User: A leucine in a loop of the Niallia thiol reductase thioredoxin lies against both CDR2 and CDR3 of a designed nanobody. What else forms this interface?

The target is: MKLVKFYQPSCIPCQSVENYLQDKGIIYDSVNVHESPGIASEYGVLGTPVTILLNNAGIEIQRSIGYRPEELEEMITHL

The starting binder is: QVQLQESGGGSVQAGGSLKLSCAASGRLDSNYAMGWFRQAPGQDREFVATIAWSGTAYYADSVKGRFTISRDNAKNTGYLQMNSLKPEDTAVYYCAAFRIDSDGGYVSGDYWGQGTQVTVSS

Computed backbone of the complex, before any changes:
Amino acid sequence: MKLVKFYQPSCIPCQSVENYLQDKGIIYDSVNVHESPGIASEYGVLGTPVTILLNNAGIEIQRSIGYRPEELEEMITHL
Amino acid sequence: QVQLQESGGGSVQAGGSLKLSCAASGRLDSNYAMGWFRQAPGQDREFVATIAWSGTAYYADSVKGRFTISRDNAKNTGYLQMNSLKPEDTAVYYCAAFRIDSDGGYVSGDYWGQGTQVTVSS
Repeated sequence: MKLVKFYQPSCIPCQSVENYLQDKGIIYDSVNVHESPGIASEYGVLGTPVTILLNNAGIEIQRSIGYRPEELEEMITHL
Repeated sequence: QVQLQESGGGSVQAGGSLKLSCAASGRLDSNYAMGWFRQAPGQDREFVATIAWSGTAYYADSVKGRFTISRDNAKNTGYLQMNSLKPEDTAVYYCAAFRIDSDGGYVSGDYWGQGTQVTVSS
């Protein structure tokens, strides 16, 4: 199980997601949608932040759109 | 204040089709993406599909090729066409609308419907 956070610079709710995950000590990958728009498009990321839980085969299990700490809390239980 | 109302749920045999609708009571402007999620008993809520105002759509791997999301912006209505249904698709399906600000950030104030039951018999 792996978390990927899609973000952009100067995004207040993106910072909220980052603060939440760092406070919980979670290891996650980050994708800057401005630097990697092709990756964002591949995952259907229409805005930021979006946090996606992937299984070991790289298949999406869940996503949380925006800053939703209740959803993030649930997602990290799978790591 | 916007309210979302799902309709079109029901019971079908495996291999069947259903079309869900999501009507918004207020106007959704071009800042809103729409999405469908589902939750089966004893499972976490699962992402199904999302669609931008422009009509660009994205699907969860579990439904690609079988489901089609669409929206009619003039009617403030979203749709989910579900083909080749499987028992694993049995769930309550929720419609949602998510606001994206001018910088591309999601903001609070998203809207959710109350859900519609889809039951697929083997």

Advisor: The structures and outcomes here all come from computation, not experiment. Numbering runs sequentially along each chain, without an antibody scheme.

That leucine, target L46, meets binder A52 and I100. Binder G104 and Y106 hydrogen-bond backbone to backbone with target T48, and Y106 also rests against target G47, V50 and I65. Binder Y58 lies on target Y43 and G44, while binder D110 forms a salt bridge with target R68. Each mutant is built from, and compared with, the best binder so far, called the reference.

User: Would G104R, G105S and D110N make it bind any differently?

Advisor: Yes, more weakly in the prediction, with no reliable bound arrangement. Replacing the glycines may restrict CDR3 beside target T48, and asparagine lacks the charge that pairs with target R68.

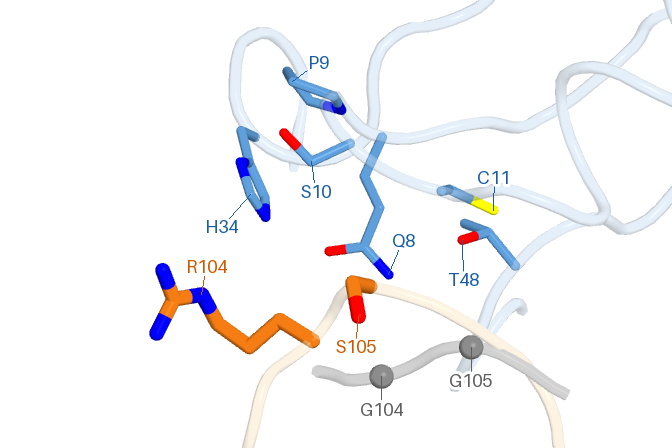
G104R and G105S near target Q8 and T48, with old side chains gray, new ones orange and target residues blue. Throughout, dashed lines are the polar contacts of just the one model drawn; some don't hold up in repeat predictions, and the text doesn't count them.

User: Should Y58M, S108P and D110N be considered a downgrade?

Advisor: Yes, a predicted downgrade, and the binder's placement becomes uncertain. It gives up the ring against target Y43 and the charge facing target R68, while proline may constrain CDR3.

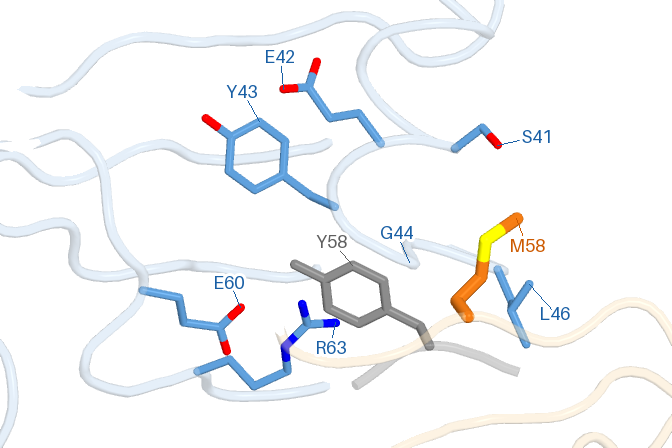
Y58M near target Y43 and G44.

User: Do Y58R, G104P and Y106S weaken or strengthen binding?

Advisor: They weaken predicted binding, leaving no dependable pose. Proline may disturb the backbone pairing with target T48, and serine is probably too small to cover target V50 and I65.

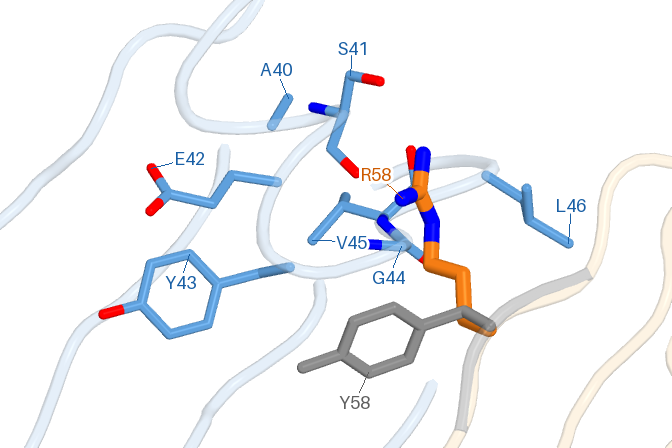
Y58R, laid onto the reference's pose, near target Y43 and G44.

User: Would I100L and G105T be a gain or a loss?

Advisor: A large predicted gain, making this the reference. Binder G105 only grazes the target, whereas threonine hydrogen-bonds to target Q8 and nestles against C11 and P13. The backbone of binder G104 also reaches Q8. Binder L100 has less contact with target L46 than isoleucine does, so threonine, with its hydroxyl and methyl, is the likelier contributor, though neither change is tested alone.

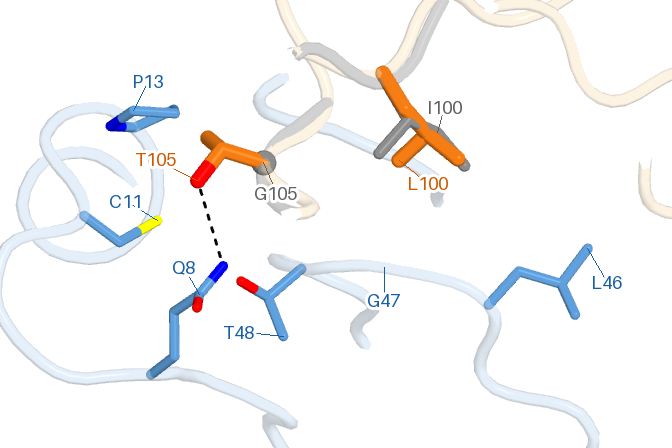
G105T and I100L near target Q8, C11, P13 and L46.

User: What happens with D103N, G104L and Y106R?

Advisor: Predicted binding gets much weaker, and no convincing complex forms. In the reference, these backbones bond to target Q8 and T48. Leucine may crowd that turn, and arginine brings charge to a largely nonpolar patch.

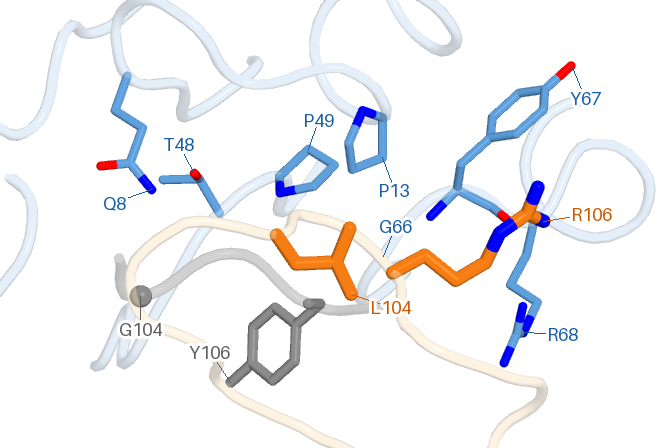
Y106R and G104L, laid onto the reference's pose, near target Q8, T48 and G66.

User: Would I51V, T56P and D110H alter binding?

Advisor: Yes, it is predicted to weaken. The salt bridge to target R68 gives way to a histidine that only brushes I65 and R68, and binder Y106 loses target G66. Contacts at binder positions 51 and 56 are unchanged, so the missing bridge is a plausible cause in this setting.

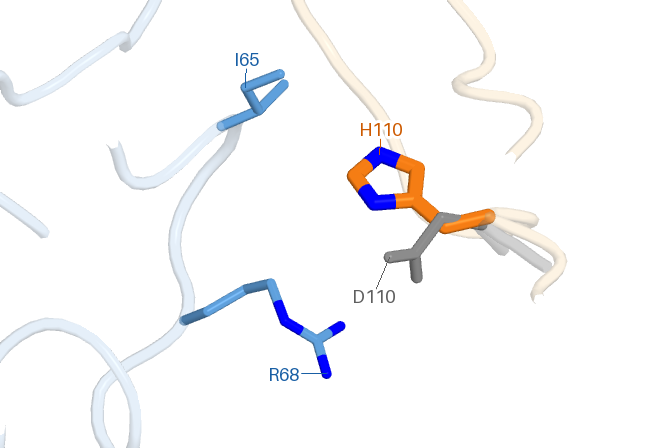
D110H near target I65 and R68.

User: Is I51T with Y106P a downgrade?

Advisor: Yes, a severe computed downgrade, without a trustworthy pose. Proline has neither the aromatic ring that covers target V50 and I65 nor a backbone NH to offer T48, which could explain it.

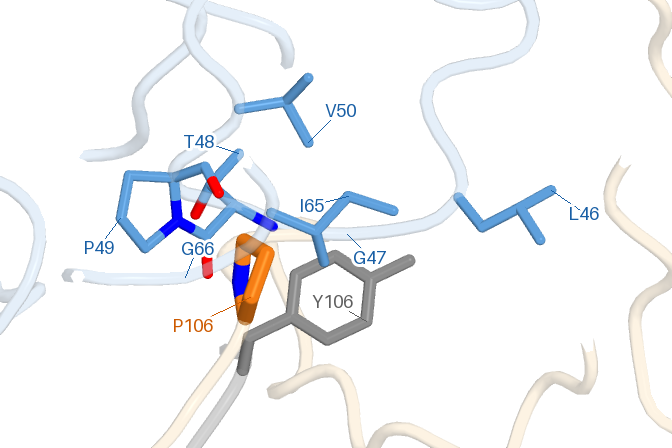
Y106P, laid onto the reference's pose, near target T48, V50 and I65.

User: Do Y58Q, F98I and G109Y weaken or strengthen binding?

Advisor: They greatly weaken modelled binding, and the placement is unresolved. Rings resting on target Y43 and I65 disappear while a bulky one arrives near R68, and any of these could matter.

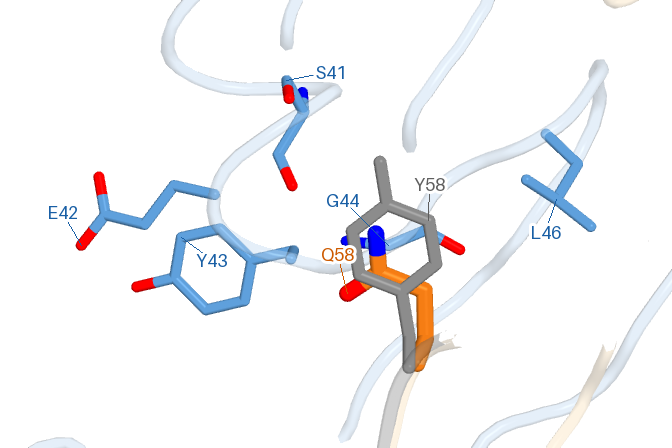
Y58Q, laid onto the reference's pose, near target Y43 and G44.

User: Are A57P, L100D and G109E a gain or a loss?

Advisor: A large predicted loss, with no settled pose. The original residues touch the target lightly at most, so contacts explain little. Charge beside target L46 or a distorted CDR2 might be responsible.

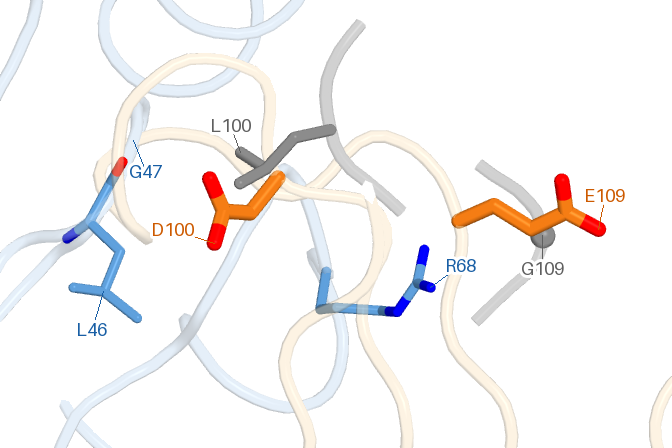
L100D and G109E, laid onto the reference's pose, near target L46, G47 and R68.

User: What happens if we go with T56P and Y106F?

Advisor: Predicted binding is roughly unchanged, so the reference stays. Phenylalanine keeps the backbone bond to target T48 and most of the packing, trading G66 for L46. Binder P56 makes no lasting contact. The tyrosine hydroxyl seems dispensable here.

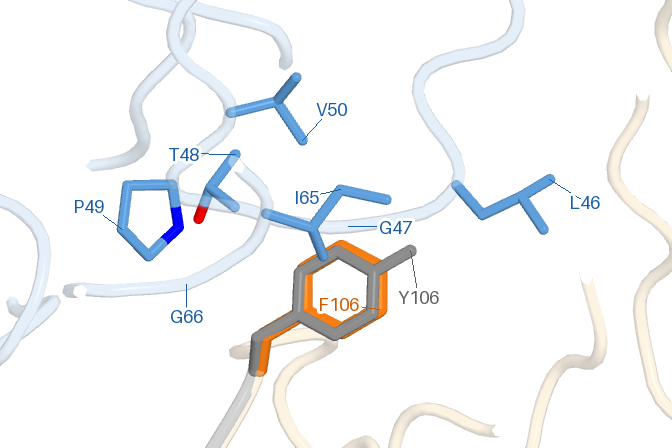
Y106F near target L46, T48, V50 and I65.

User: Would T50Y, W53R and Y58A make it bind any differently?

Advisor: Yes, more strongly by prediction, and this mutant becomes the reference. Where binder T50 hardly reaches the target, tyrosine hydrogen-bonds to the backbone of target G44 and L46 and lies against L46 and I65. That may outweigh binder A58 losing target Y43 and binder A52 losing target L46. Binder R53 makes no stable contact.

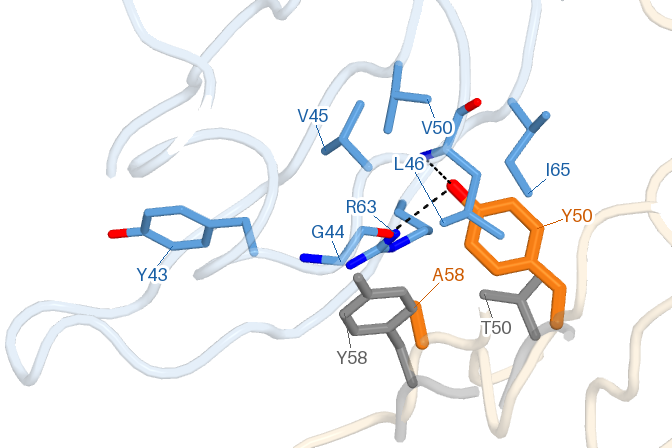
T50Y and Y58A near target Y43, G44, L46 and I65.

User: Should Y50M, L100Y and D110E count as a downgrade?

Advisor: Yes, a large predicted one. Methionine still touches target L46 and I65 but loses tyrosine's bonds to the target backbone. Glutamate keeps the bridge to target R68 yet approaches the negative E71, and binder Y100 finds no steady partner. Lost bonds and repulsion may both contribute.

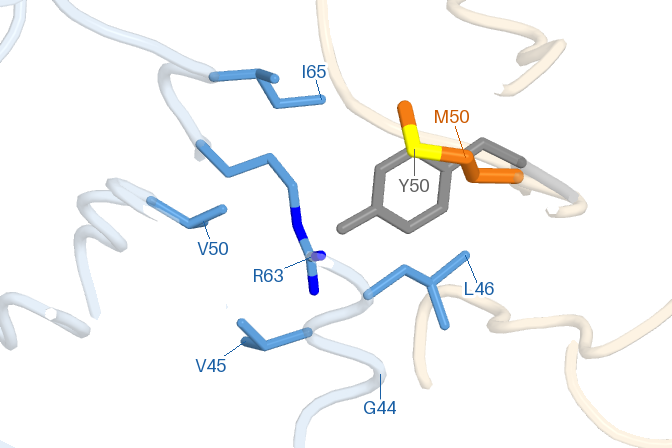
Y50M near target G44, L46 and I65.

User: Do Y50F, A58M and Y106R weaken or strengthen binding?

Advisor: They sharply weaken predicted binding, leaving no credible pose. Phenylalanine lacks the hydroxyl that bonds to target G44 and L46, and arginine probably suits the surface around I65 poorly.

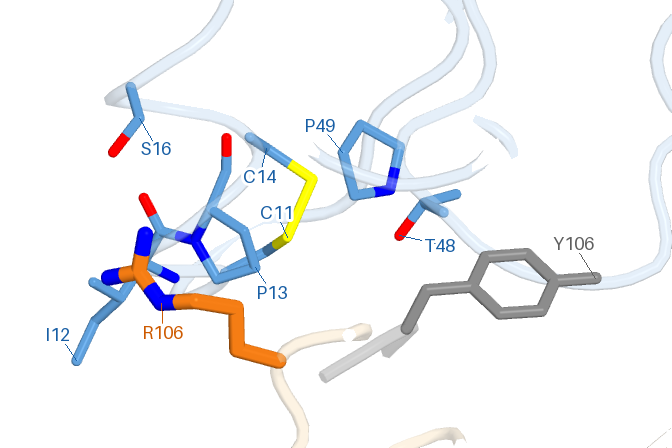
Y106R, laid onto the reference's pose, near target C11, P13 and T48.

User: Would A57T and Y106F be a gain or a loss?

Advisor: A large computed loss, with the binder no longer reliably placed. Contacts do not explain it, since binder A57 has no steady partner and Y106F is tolerated alongside T56P in an earlier mutant. Threonine may disturb CDR2, or phenylalanine's effect may depend on its surroundings.

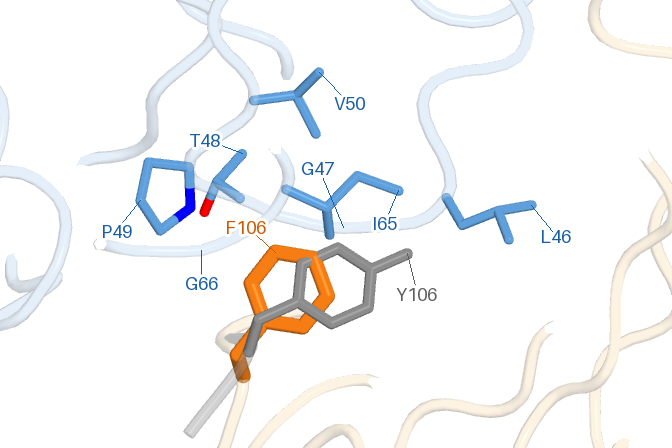
Y106F near target T48, V50 and G66.

User: What happens with T56P, Y106F and D110H together?

Advisor: Predicted binding improves, and all three changes enter the reference. Binder F106 exchanges target G66 for L46 and V50. Binder H110 gives up the salt bridge but hydrogen-bonds to the backbone of target I65 and leans on I65 and R68, while binder F37 gains target R63. Each change appears earlier without a benefit, so the combination, or the remodelled CDR2, probably matters.

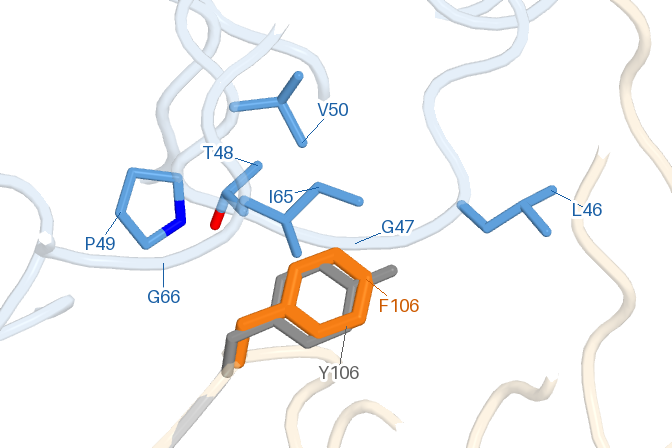
Y106F near target L46, V50 and I65.

User: Would P56L, T105N and F106L alter binding?

Advisor: Yes, it is predicted to be far weaker, with no clear pose. Asparagine may not reproduce threonine's fit against target Q8 and P13, and leucine lacks the flat ring that spans target L46, V50 and I65.

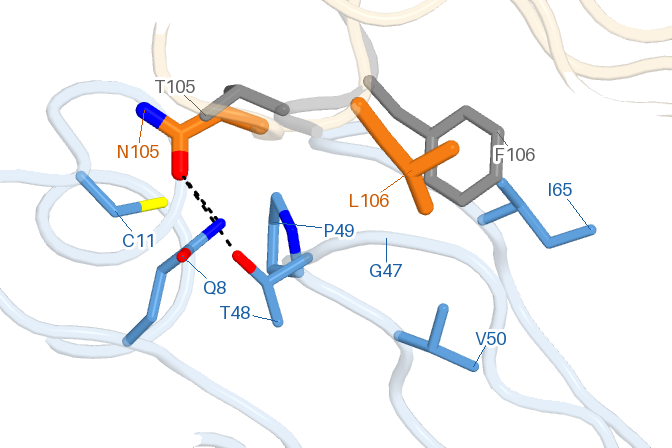
F106L and T105N near target Q8, T48, V50 and I65.

User: Are Y50W, A58V and F98I a downgrade?

Advisor: Yes, a steep predicted downgrade, and the complex is poorly defined. Tryptophan is bulkier than tyrosine and lacks its hydroxyl, while F98I removes a ring from target I65. Their shares cannot be separated from valine's.

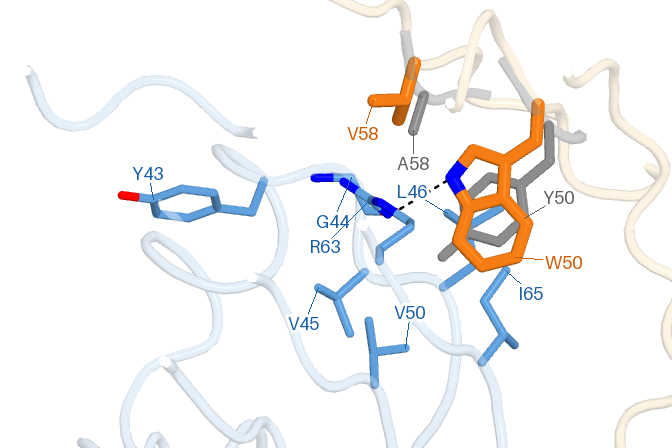
Y50W and A58V near target G44, L46, R63 and I65.

User: Do Y50T and H110R weaken or strengthen binding?

Advisor: They weaken predicted binding greatly, and no firm pose emerges. Threonine is probably too short for tyrosine's bonds to target G44, L46 and R63, and arginine may repel target R68.

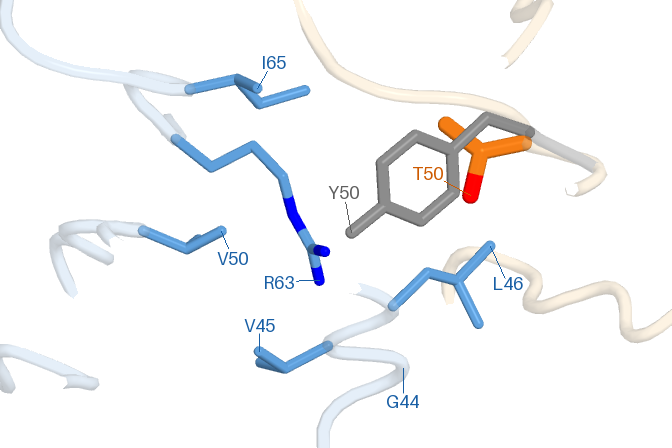
Y50T, laid onto the reference's pose, near target G44, L46 and R63.

User: Which design is best overall?

Advisor: The one carrying T50Y, W53R, T56P, Y58A, I100L, G105T, Y106F and D110H. It is predicted to bind far better than the start, with a confidently modelled interface.

Its sequence is: QVQLQESGGGSVQAGGSLKLSCAASGRLDSNYAMGWFRQAPGQDREFVAYIARSGPAAYADSVKGRFTISRDNAKNTGYLQMNSLKPEDTAVYYCAAFRLDSDGTFVSGHYWGQGTQVTVSS

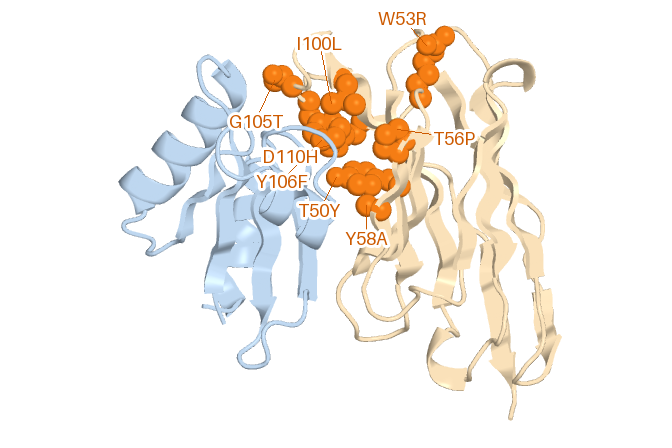
The final complex, with the target pale blue, the binder pale orange and side chains that differ from the start as orange spheres.

User: What does this target want from a binder?

Advisor: The predictions favor aromatic packing around target L46 and I65, combined with hydrogen bonds to the target's backbone. On the binder, that means tyrosine at 50, whose ring and hydroxyl serve both purposes, phenylalanine at 98, and phenylalanine or tyrosine at 106, depending on context. They also favor glycine at 104 to pair with target T48, and threonine at 105 to meet target Q8 and P13. Binder position 110 can face target R68 with aspartate or, in the final combination, histidine. Framework residues complete the site, with binder F37 and F47 against target R63 and binder R45 bridging to target E71.

The predictions disfavor mutants that replace binder Y50 or G104, remove the ring at 98 or 106, or put asparagine, glutamate or arginine at 110. Because every mutant combines changes, these preferences are inferences about residues working together.